Engineer: The target is an immunity protein 35 domain-containing protein from Hymenobacter: MDSLTRVETWLEAGKQIGKSAPVKENGNIVWWSVGVQKWQGIYKLYTDSFIESKPLDYDSDSEEIVEAADFETLSNLVSSKSPFKIEELAPLKGQKIFNPRF

The starting binder is a nanobody: QVQLQESGGGLVQPGGSLRLSCAASGSISKLAILGWYRQDPGKGRELVALILRDGSTNYAGSVKGRFTISRDNAKNTVYLEMSSLKPEDTAVYYCNALRGRFGRGPGEFWGQGTQVTVSS

Structure prediction before any mutation:
């Protein structure tokens, strides 16, 4: 089973998948988090990022939720809105989000 | 970046009430998720309640209708109002904060915990 088929299978089963990792950007460590779920027939993409060394209320922190009608559009959004590819996403280990609406 | 300190725990009789407070050393207004977890001796930490930046809340089924989470951004404080307490609510309660919804590493903050004991 290739990685794209596995990802699509997880989403069709209603699983919430994602990735969180540090990335070097312009001399800073930026923590990126990406989450994806298919909810009520629509793919939802969640992203956030923050610069590790900056205070919590710094304007460079970001949070965004975007929708896609199909898997190809979702895959392109993951790549354009984050440093990750959709193939890198997986069900989260030790997930701490207790049933928040994604 | 943010230090969390819980208070308000103690010994209480079944049916009683307690209010837990979690004081943060920095601004909580932009944190994505604030929450309370609890841990019984010999068990893992379990989620009790979450409050998101937009004010929406989520509760574990075992505490719905009895516990209320709230936040006061001006005081940088998170609260857990506990009522109708049962012996099974006995645990160490931990305050948790996430800078992003899928927090990992430096975006996750924990308090030291406060003991709640429900016993006759």
């Amino acid at each position: 089973m290739d990685s794209l088929t596995r990802v699509e299978t997880w989403l069709e089963a209603g699983k919430q998948i994602g990735k969180s990792a540090p990335v070097k950007e312009n001399g800073n460590i930026v923590w990126w988090s990406v989450g994806v779920q298919k909810w009520q027939g629509i793919y939802k993409l969640y992203t956030d990022s923050f610069i590790e060394s900056k205070p919590l209320d710094y304007d460079s922190d970001s949070e965004e939720i975007v929708e896609a009608a199909d898997f190809e559009t979702l895959s392109n959004l993951v790549s354009s809105k984050s440093p990750f590819k959709i193939e890198e996403l997986a069900p989260l280990k030790g997930q701490k989000i207790f049933n928040p609406r994604f | 970046q943010v230090q969390l300190q819980e208070s308000g725990g103690g010994l209480v009789q079944p049916g009683g009430s307690l209010r837990l407070s979690c004081a943060a050393s920095g601004s909580i207004s932009k944190l994505a998720i604030l929450g309370w977890y609890r841990q019984d001796p010999g068990k893992g930490r379990e989620l009790v309640a979450l409050i998101l930046r937009d004010g929406s809340t989520n509760y574990a089924g075992s505490v719905k209708g009895r516990f209320t989470i709230s936040r006061d951004n001006a005081k940088n404080t998170v609260y857990l109002e506990m009522s109708s307490l049962k012996p099974e609510d006995t645990a160490v309660y931990y305050c948790n904060a996430l800078r992003g919804r899928f927090g990992r590493g430096p975006g996750e903050f924990w308090g030291q915990g406060t003991q709640v004991t429900v016993s006759s």

How does it sit, numbering each chain sequentially rather than by antibody convention?

Analyst: All structures and binding effects here are computed, with no experimental test. The binder leans on CDR3. Its Arg99 lies against target Phe50 and Leu56 and pairs with Asp61, its Arg101 meets target Tyr46, Asp48 and Glu63, and its Phe102 nestles among target Val34, Gly35 and Leu92. CDR1 and CDR2 add flanking contacts.

Engineer: Is the binder's Pro106→Leu mutant an upgrade or a downgrade?

Analyst: A predicted downgrade. This CDR3 proline rests against target Trp31 and Glu52, while the mutant has no reliable placement. Leucine is also nonpolar, so the ring's shape or rigidity may matter.

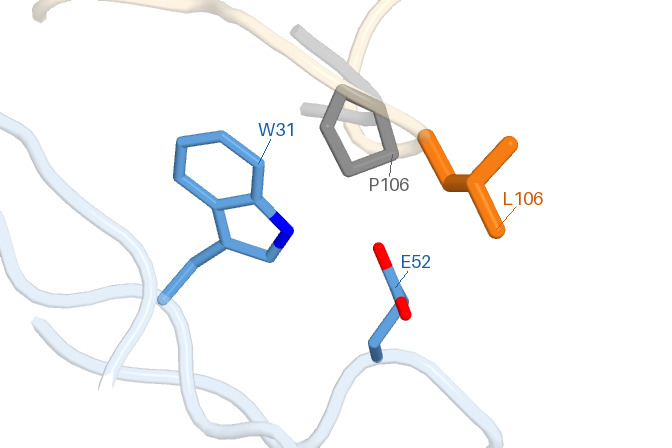
Pro106→Leu, with the old side chain gray, the new one orange, and target Trp31 and Glu52 blue. The close-ups each come from a single predicted structure, whose polar contacts are dashed; some don't hold up in repeat predictions, and the text doesn't count them.

Engineer: Is binding lower or higher after Asp54→Arg?

Analyst: Higher, by prediction, making this the incumbent, the design that later mutations build on. The CDR2 aspartate has no stable contact, whereas arginine grazes target Glu63 and Ile65. Replacing negative with positive charge near a glutamate plausibly helps. Other contacts shift too: binder Phe102 gains a backbone hydrogen bond to target Ser33, and binder Arg101 loses its salt bridge to target Glu63.

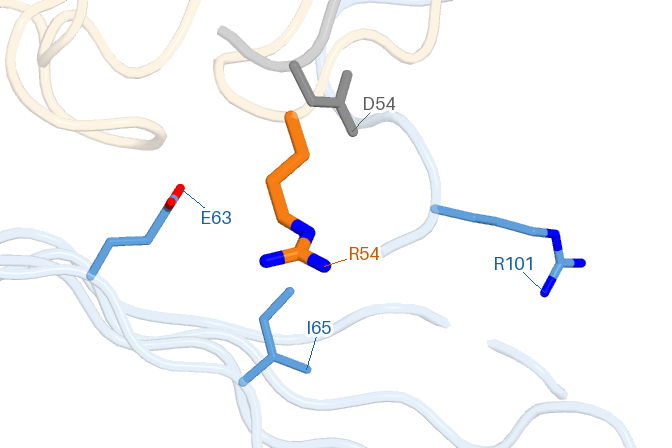
Asp54→Arg with target Glu63, Ile65 and Arg101.

Engineer: Do Leu31→Ile, Ile33→Phe and Arg53→Asn together reduce affinity?

Analyst: Yes, predicted affinity falls sharply. In the incumbent, CDR1's Leu31 touches target Leu56, binder Ile33 has no consistent partner, and CDR2's Arg53 forms a salt bridge with target Glu63. The mutant cannot be placed with confidence. Losing that charge pair could hurt, but the three effects are inseparable.

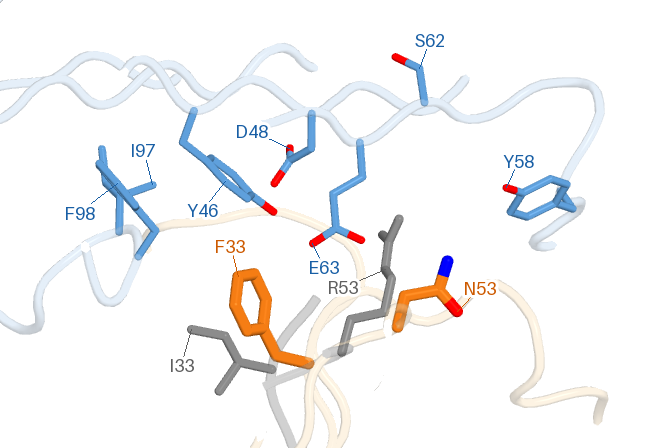
Arg53→Asn and Ile33→Phe with target Tyr46, Glu63 and Phe98.

Engineer: Does Gly103→Gln outperform the incumbent?

Analyst: No, it is expected to underperform. The CDR3 glycine's backbone bonds to target Ser20; with glutamine, that bond moves to target Ser33 and contact with Phe50 appears. Binder Arg101 regains its salt bridge, but it and Arg99 each lose a hydrogen bond. The added bulk may displace the loop.

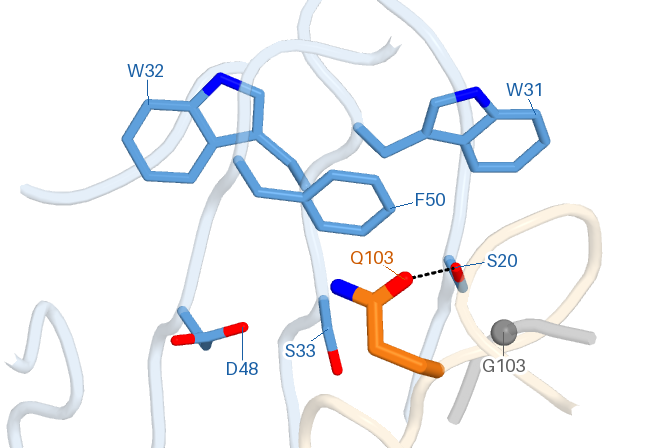
Gly103→Gln with target Ser20, Ser33 and Phe50.

Engineer: Is combining Ala32→Lys, Leu50→Val and Gly100→Asn an upgrade or a downgrade?

Analyst: A computed upgrade, and all three carry forward. In CDR1, alanine only skims target Tyr46 and Asp48, whereas lysine lies against Asp48 and Glu63, an acidic patch that should suit it. In CDR3, asparagine makes fuller contact with target Phe50 than glycine does. In CDR2, the shorter valine largely withdraws from target Phe98 and Pro100. This mutant alone cannot apportion the credit.

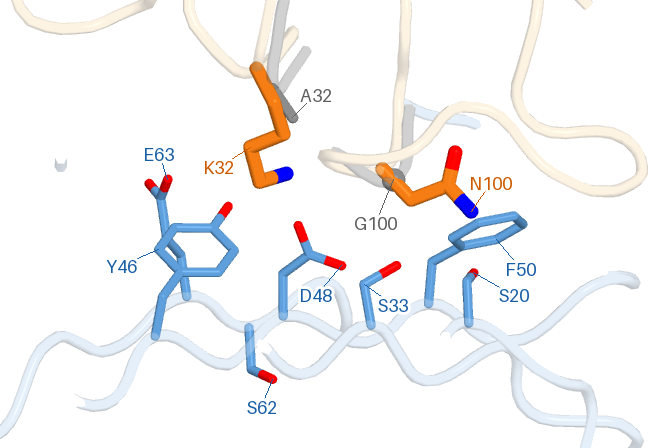
Ala32→Lys and Gly100→Asn with target Asp48, Phe50 and Glu63.

Engineer: Is binding lower or higher after the reversion Lys32→Ala?

Analyst: Much lower in the prediction, so lysine stays. Alanine hardly reaches target Asp48 and Glu63, and closer contact between binder Arg53 and that glutamate does not compensate. This isolates Lys32 as important in this background, probably for its length and positive charge.

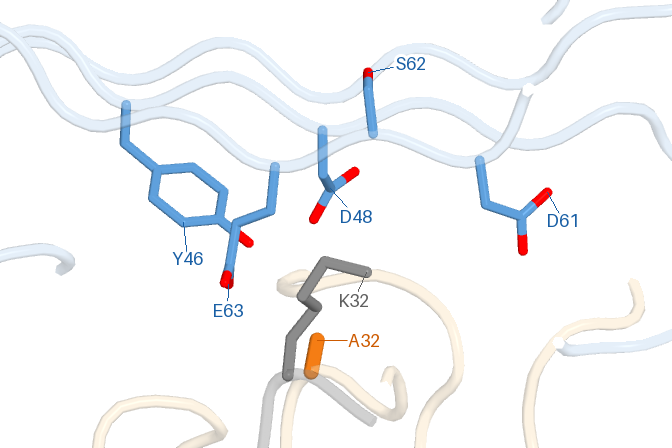
Lys32→Ala with target Tyr46, Asp48 and Glu63.

Engineer: Do Leu31→Phe, Arg99→His and Phe102→Leu reduce affinity?

Analyst: Yes, modelled affinity drops steeply, and no dependable pose emerges. The incumbent's Leu31 and Arg99 both contact target Leu56, with the arginine also bonding to target Asp61 and the backbone of Lys54 and Pro55. Binder Phe102 covers the patch around target Val34. Shorter, mostly neutral histidine is unlikely to replace that arginine, though any of the mutations could contribute.

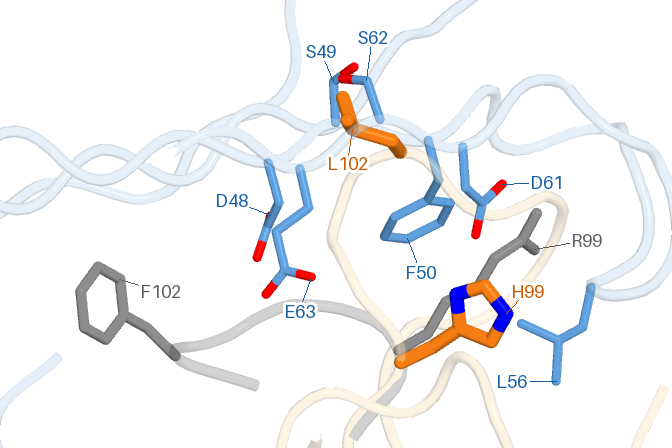
Phe102→Leu and Arg99→His laid onto the earlier design's pose, with target Phe50, Leu56 and Asp61.

Engineer: Does Gly105→Glu outperform the incumbent?

Analyst: No, they are predicted to perform alike, so glycine remains. Either residue at this CDR3 position just brushes target Trp31. New contacts elsewhere, including a hydrogen bond from binder Asn100 to that tryptophan's backbone, bring no evident net benefit.

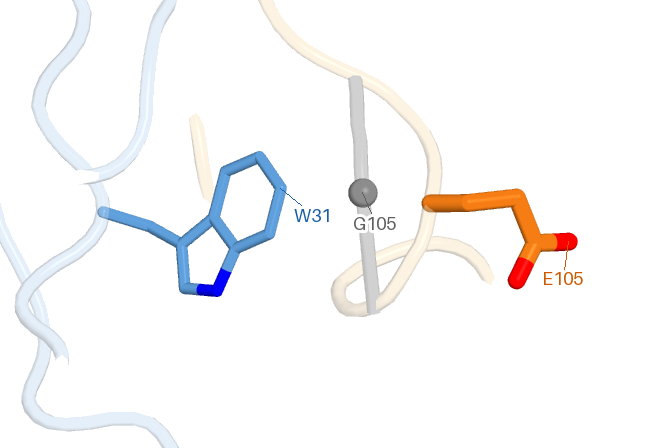
Gly105→Glu with target Trp31.

Engineer: Is Pro106→Glu an upgrade or a downgrade?

Analyst: A large predicted downgrade. The incumbent's proline sits against target Trp31, Phe50 and Glu52, and the mutant finds no convincing fit. Since leucine also fares worse, losing the ring may be the shared problem. Negative charge beside target Glu52 could add a further penalty.

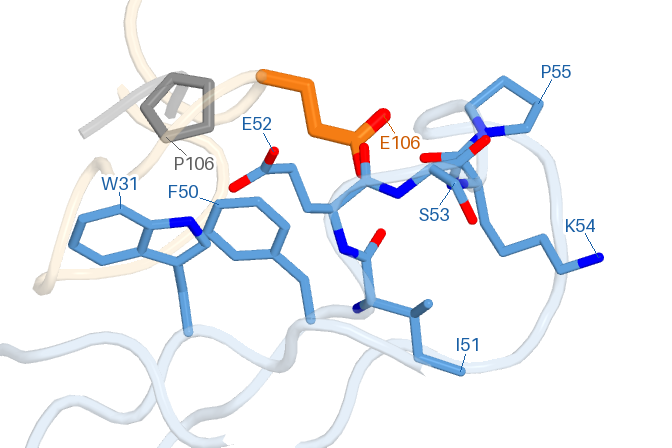
Pro106→Glu laid onto the earlier design's pose, with target Trp31, Phe50 and Glu52.

Engineer: Is binding lower or higher after the binder's Arg101→Glu?

Analyst: Lower, as modelled. Glutamate keeps this CDR3 position's contact with target Tyr46 and its backbone hydrogen bond to Asp48, but loses arginine's contacts with target Phe102 and the Pro100 backbone. It also puts a negative charge near target Asp48, so repulsion probably compounds the shorter reach.

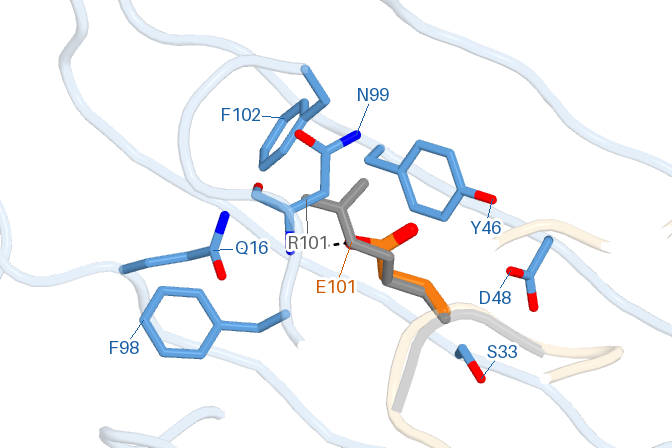
Arg101→Glu with target Tyr46, Asp48 and Phe102.

Engineer: Do Leu31→Phe, Arg99→Asn and Arg101→His reduce affinity?

Analyst: Yes, affinity is expected to decrease greatly, and the mutant's placement is uncertain. It gives up arginines near target Asp61 and Asp48 while enlarging the residue against target Leu56. Less positive charge on this acidic surface is a plausible cause, though no single mutation can be blamed.

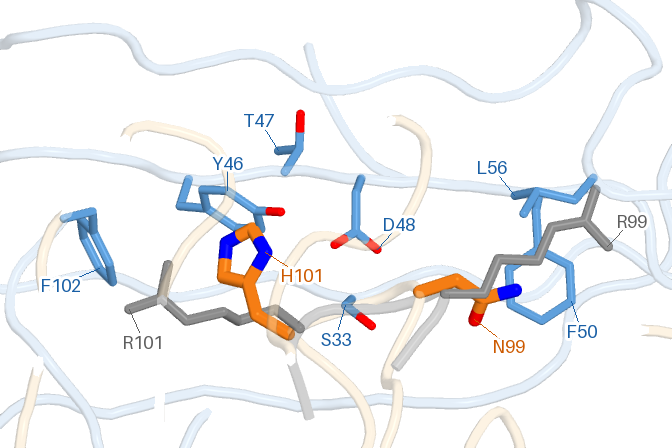
Arg101→His and Arg99→Asn laid onto the earlier design's pose, with target Asp48, Phe50 and Leu56.

Engineer: Does Ser27→Thr outperform the incumbent?

Analyst: Yes, it outperforms in the prediction and is kept. The CDR1 serine only lightly meets target Leu56 and Asp57, whereas threonine hydrogen-bonds to Asp57 through both backbone and side chain. Both residues carry a hydroxyl, so threonine's branching may hold it in a more useful orientation.

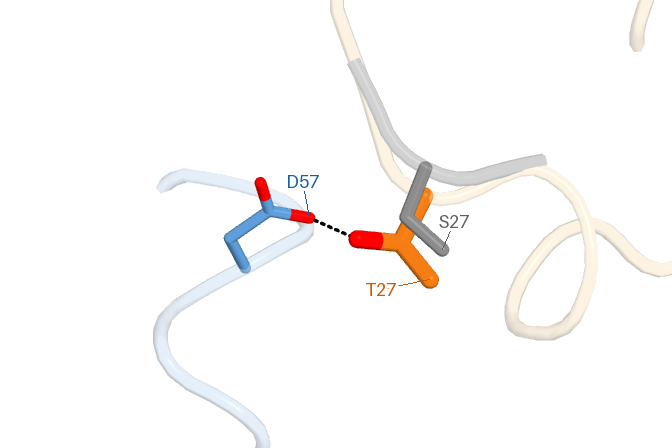
Ser27→Thr with target Asp57.

Engineer: Is Asn58→Asp an upgrade or a downgrade?

Analyst: Neither; it is a computed sideways move and is not adopted. This CDR2 position trades a faint contact with target Phe98 for one with target Asn99, while binder Arg104 loses contact with target Ser20. The site seems too peripheral for the charge to matter much.

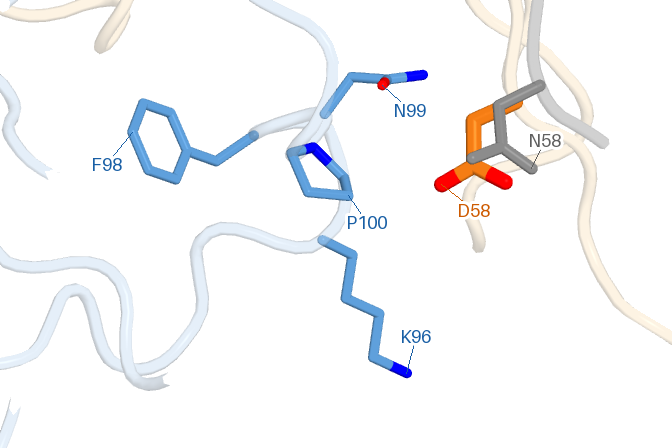
Asn58→Asp with target Phe98 and Asn99.

Engineer: Is binding lower or higher after Val50→Tyr, Pro106→Met and Gly107→Trp?

Analyst: Predicted binding is far lower, with no trustworthy pose. Beforehand, binder Val50 has no lasting contact and CDR3's Gly107 scarcely meets target Phe50. All three mutations add bulk, and the proline against target Trp31 goes again. That fits the other proline replacements, though crowding by tyrosine or tryptophan could also matter.

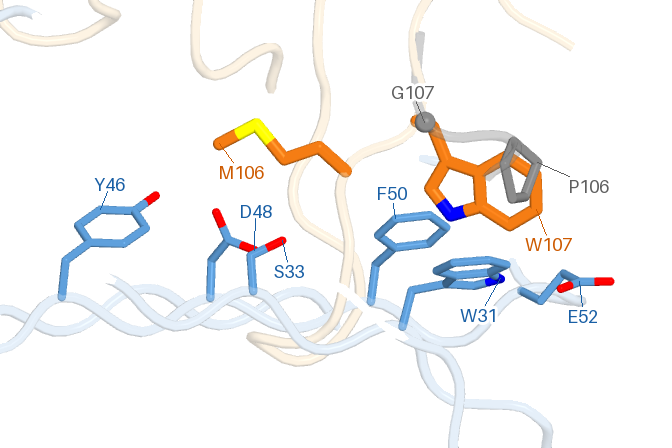
Pro106→Met and Gly107→Trp laid onto the earlier design's pose, with target Trp31, Phe50 and Glu52.

Engineer: Do Asn100→Lys, Phe102→Leu and Arg104→Gln reduce affinity?

Analyst: Yes, computed affinity decreases markedly. In the incumbent's CDR3, the asparagine rests on target Phe50, the phenylalanine on target Val34, Gly35 and Leu92, and the arginine on target Ser20 and Trp31. The mutant has no clear binding arrangement. Both mutants containing Phe102→Leu fare badly, suggesting that the flat ring matters, but neither isolates it.

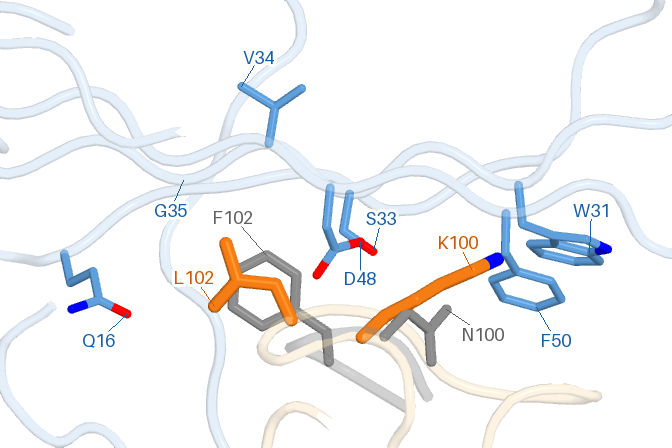
Phe102→Leu and Asn100→Lys laid onto the earlier design's pose, with target Val34, Gly35 and Phe50.

Engineer: Does Gly26→Lys outperform the incumbent?

Analyst: No, their modelled binding is alike, so glycine stays. This CDR1 glycine just reaches target Asp57. Lysine forms a salt bridge there, but binder Thr27 loses its hydrogen bonds to the same aspartate, so one interaction seems to replace another.

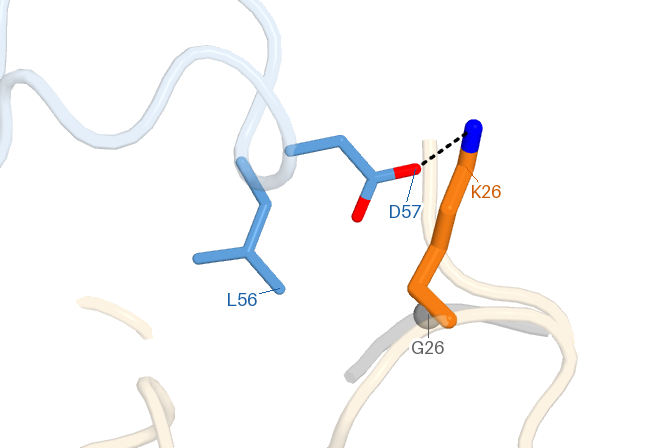
Gly26→Lys with target Leu56 and Asp57.

Engineer: Which design comes out best overall?

Analyst: The one carrying Ser27→Thr, Ala32→Lys, Leu50→Val, Asp54→Arg and Gly100→Asn: QVQLQESGGGLVQPGGSLRLSCAASGTISKLKILGWYRQDPGKGRELVAVILRRGSTNYAGSVKGRFTISRDNAKNTVYLEMSSLKPEDTAVYYCNALRNRFGRGPGEFWGQGTQVTVSS

It is predicted to bind far better than the start, with moderate confidence in its interface.

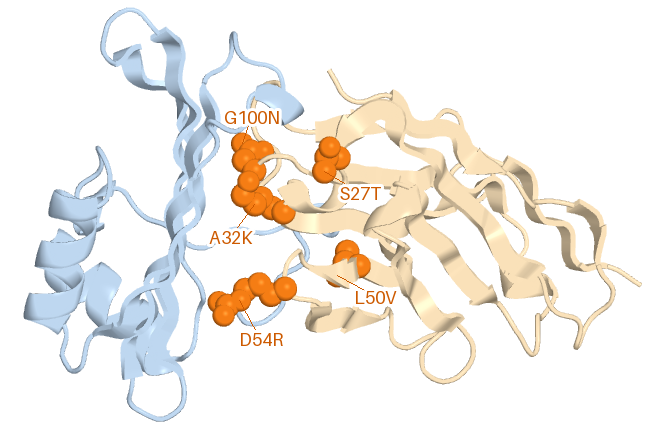
The whole final complex, with the target pale blue, the binder pale orange, and side chains that differ from the start as orange spheres.

Engineer: What does this target want from a binder?

Analyst: The predictions favor long, positive side chains facing target Asp48, Asp61 and Glu63. Single mutations support binder Lys32, Arg54 and Arg101, while the case for Arg53 and Arg99 rests on contacts and combined mutations. They also favor binder Pro106 against target Trp31 and Phe50, a small glycine at binder position 103, and binder Thr27 bonding to target Asp57. Less certainly, they favor an aromatic ring at binder position 102 and leucine at 31.

They argue against acidic residues at binder positions 101 and 106, shortening Lys32, and replacing the proline. Extra positive charge offers no expected gain where it merely displaces existing hydrogen bonds.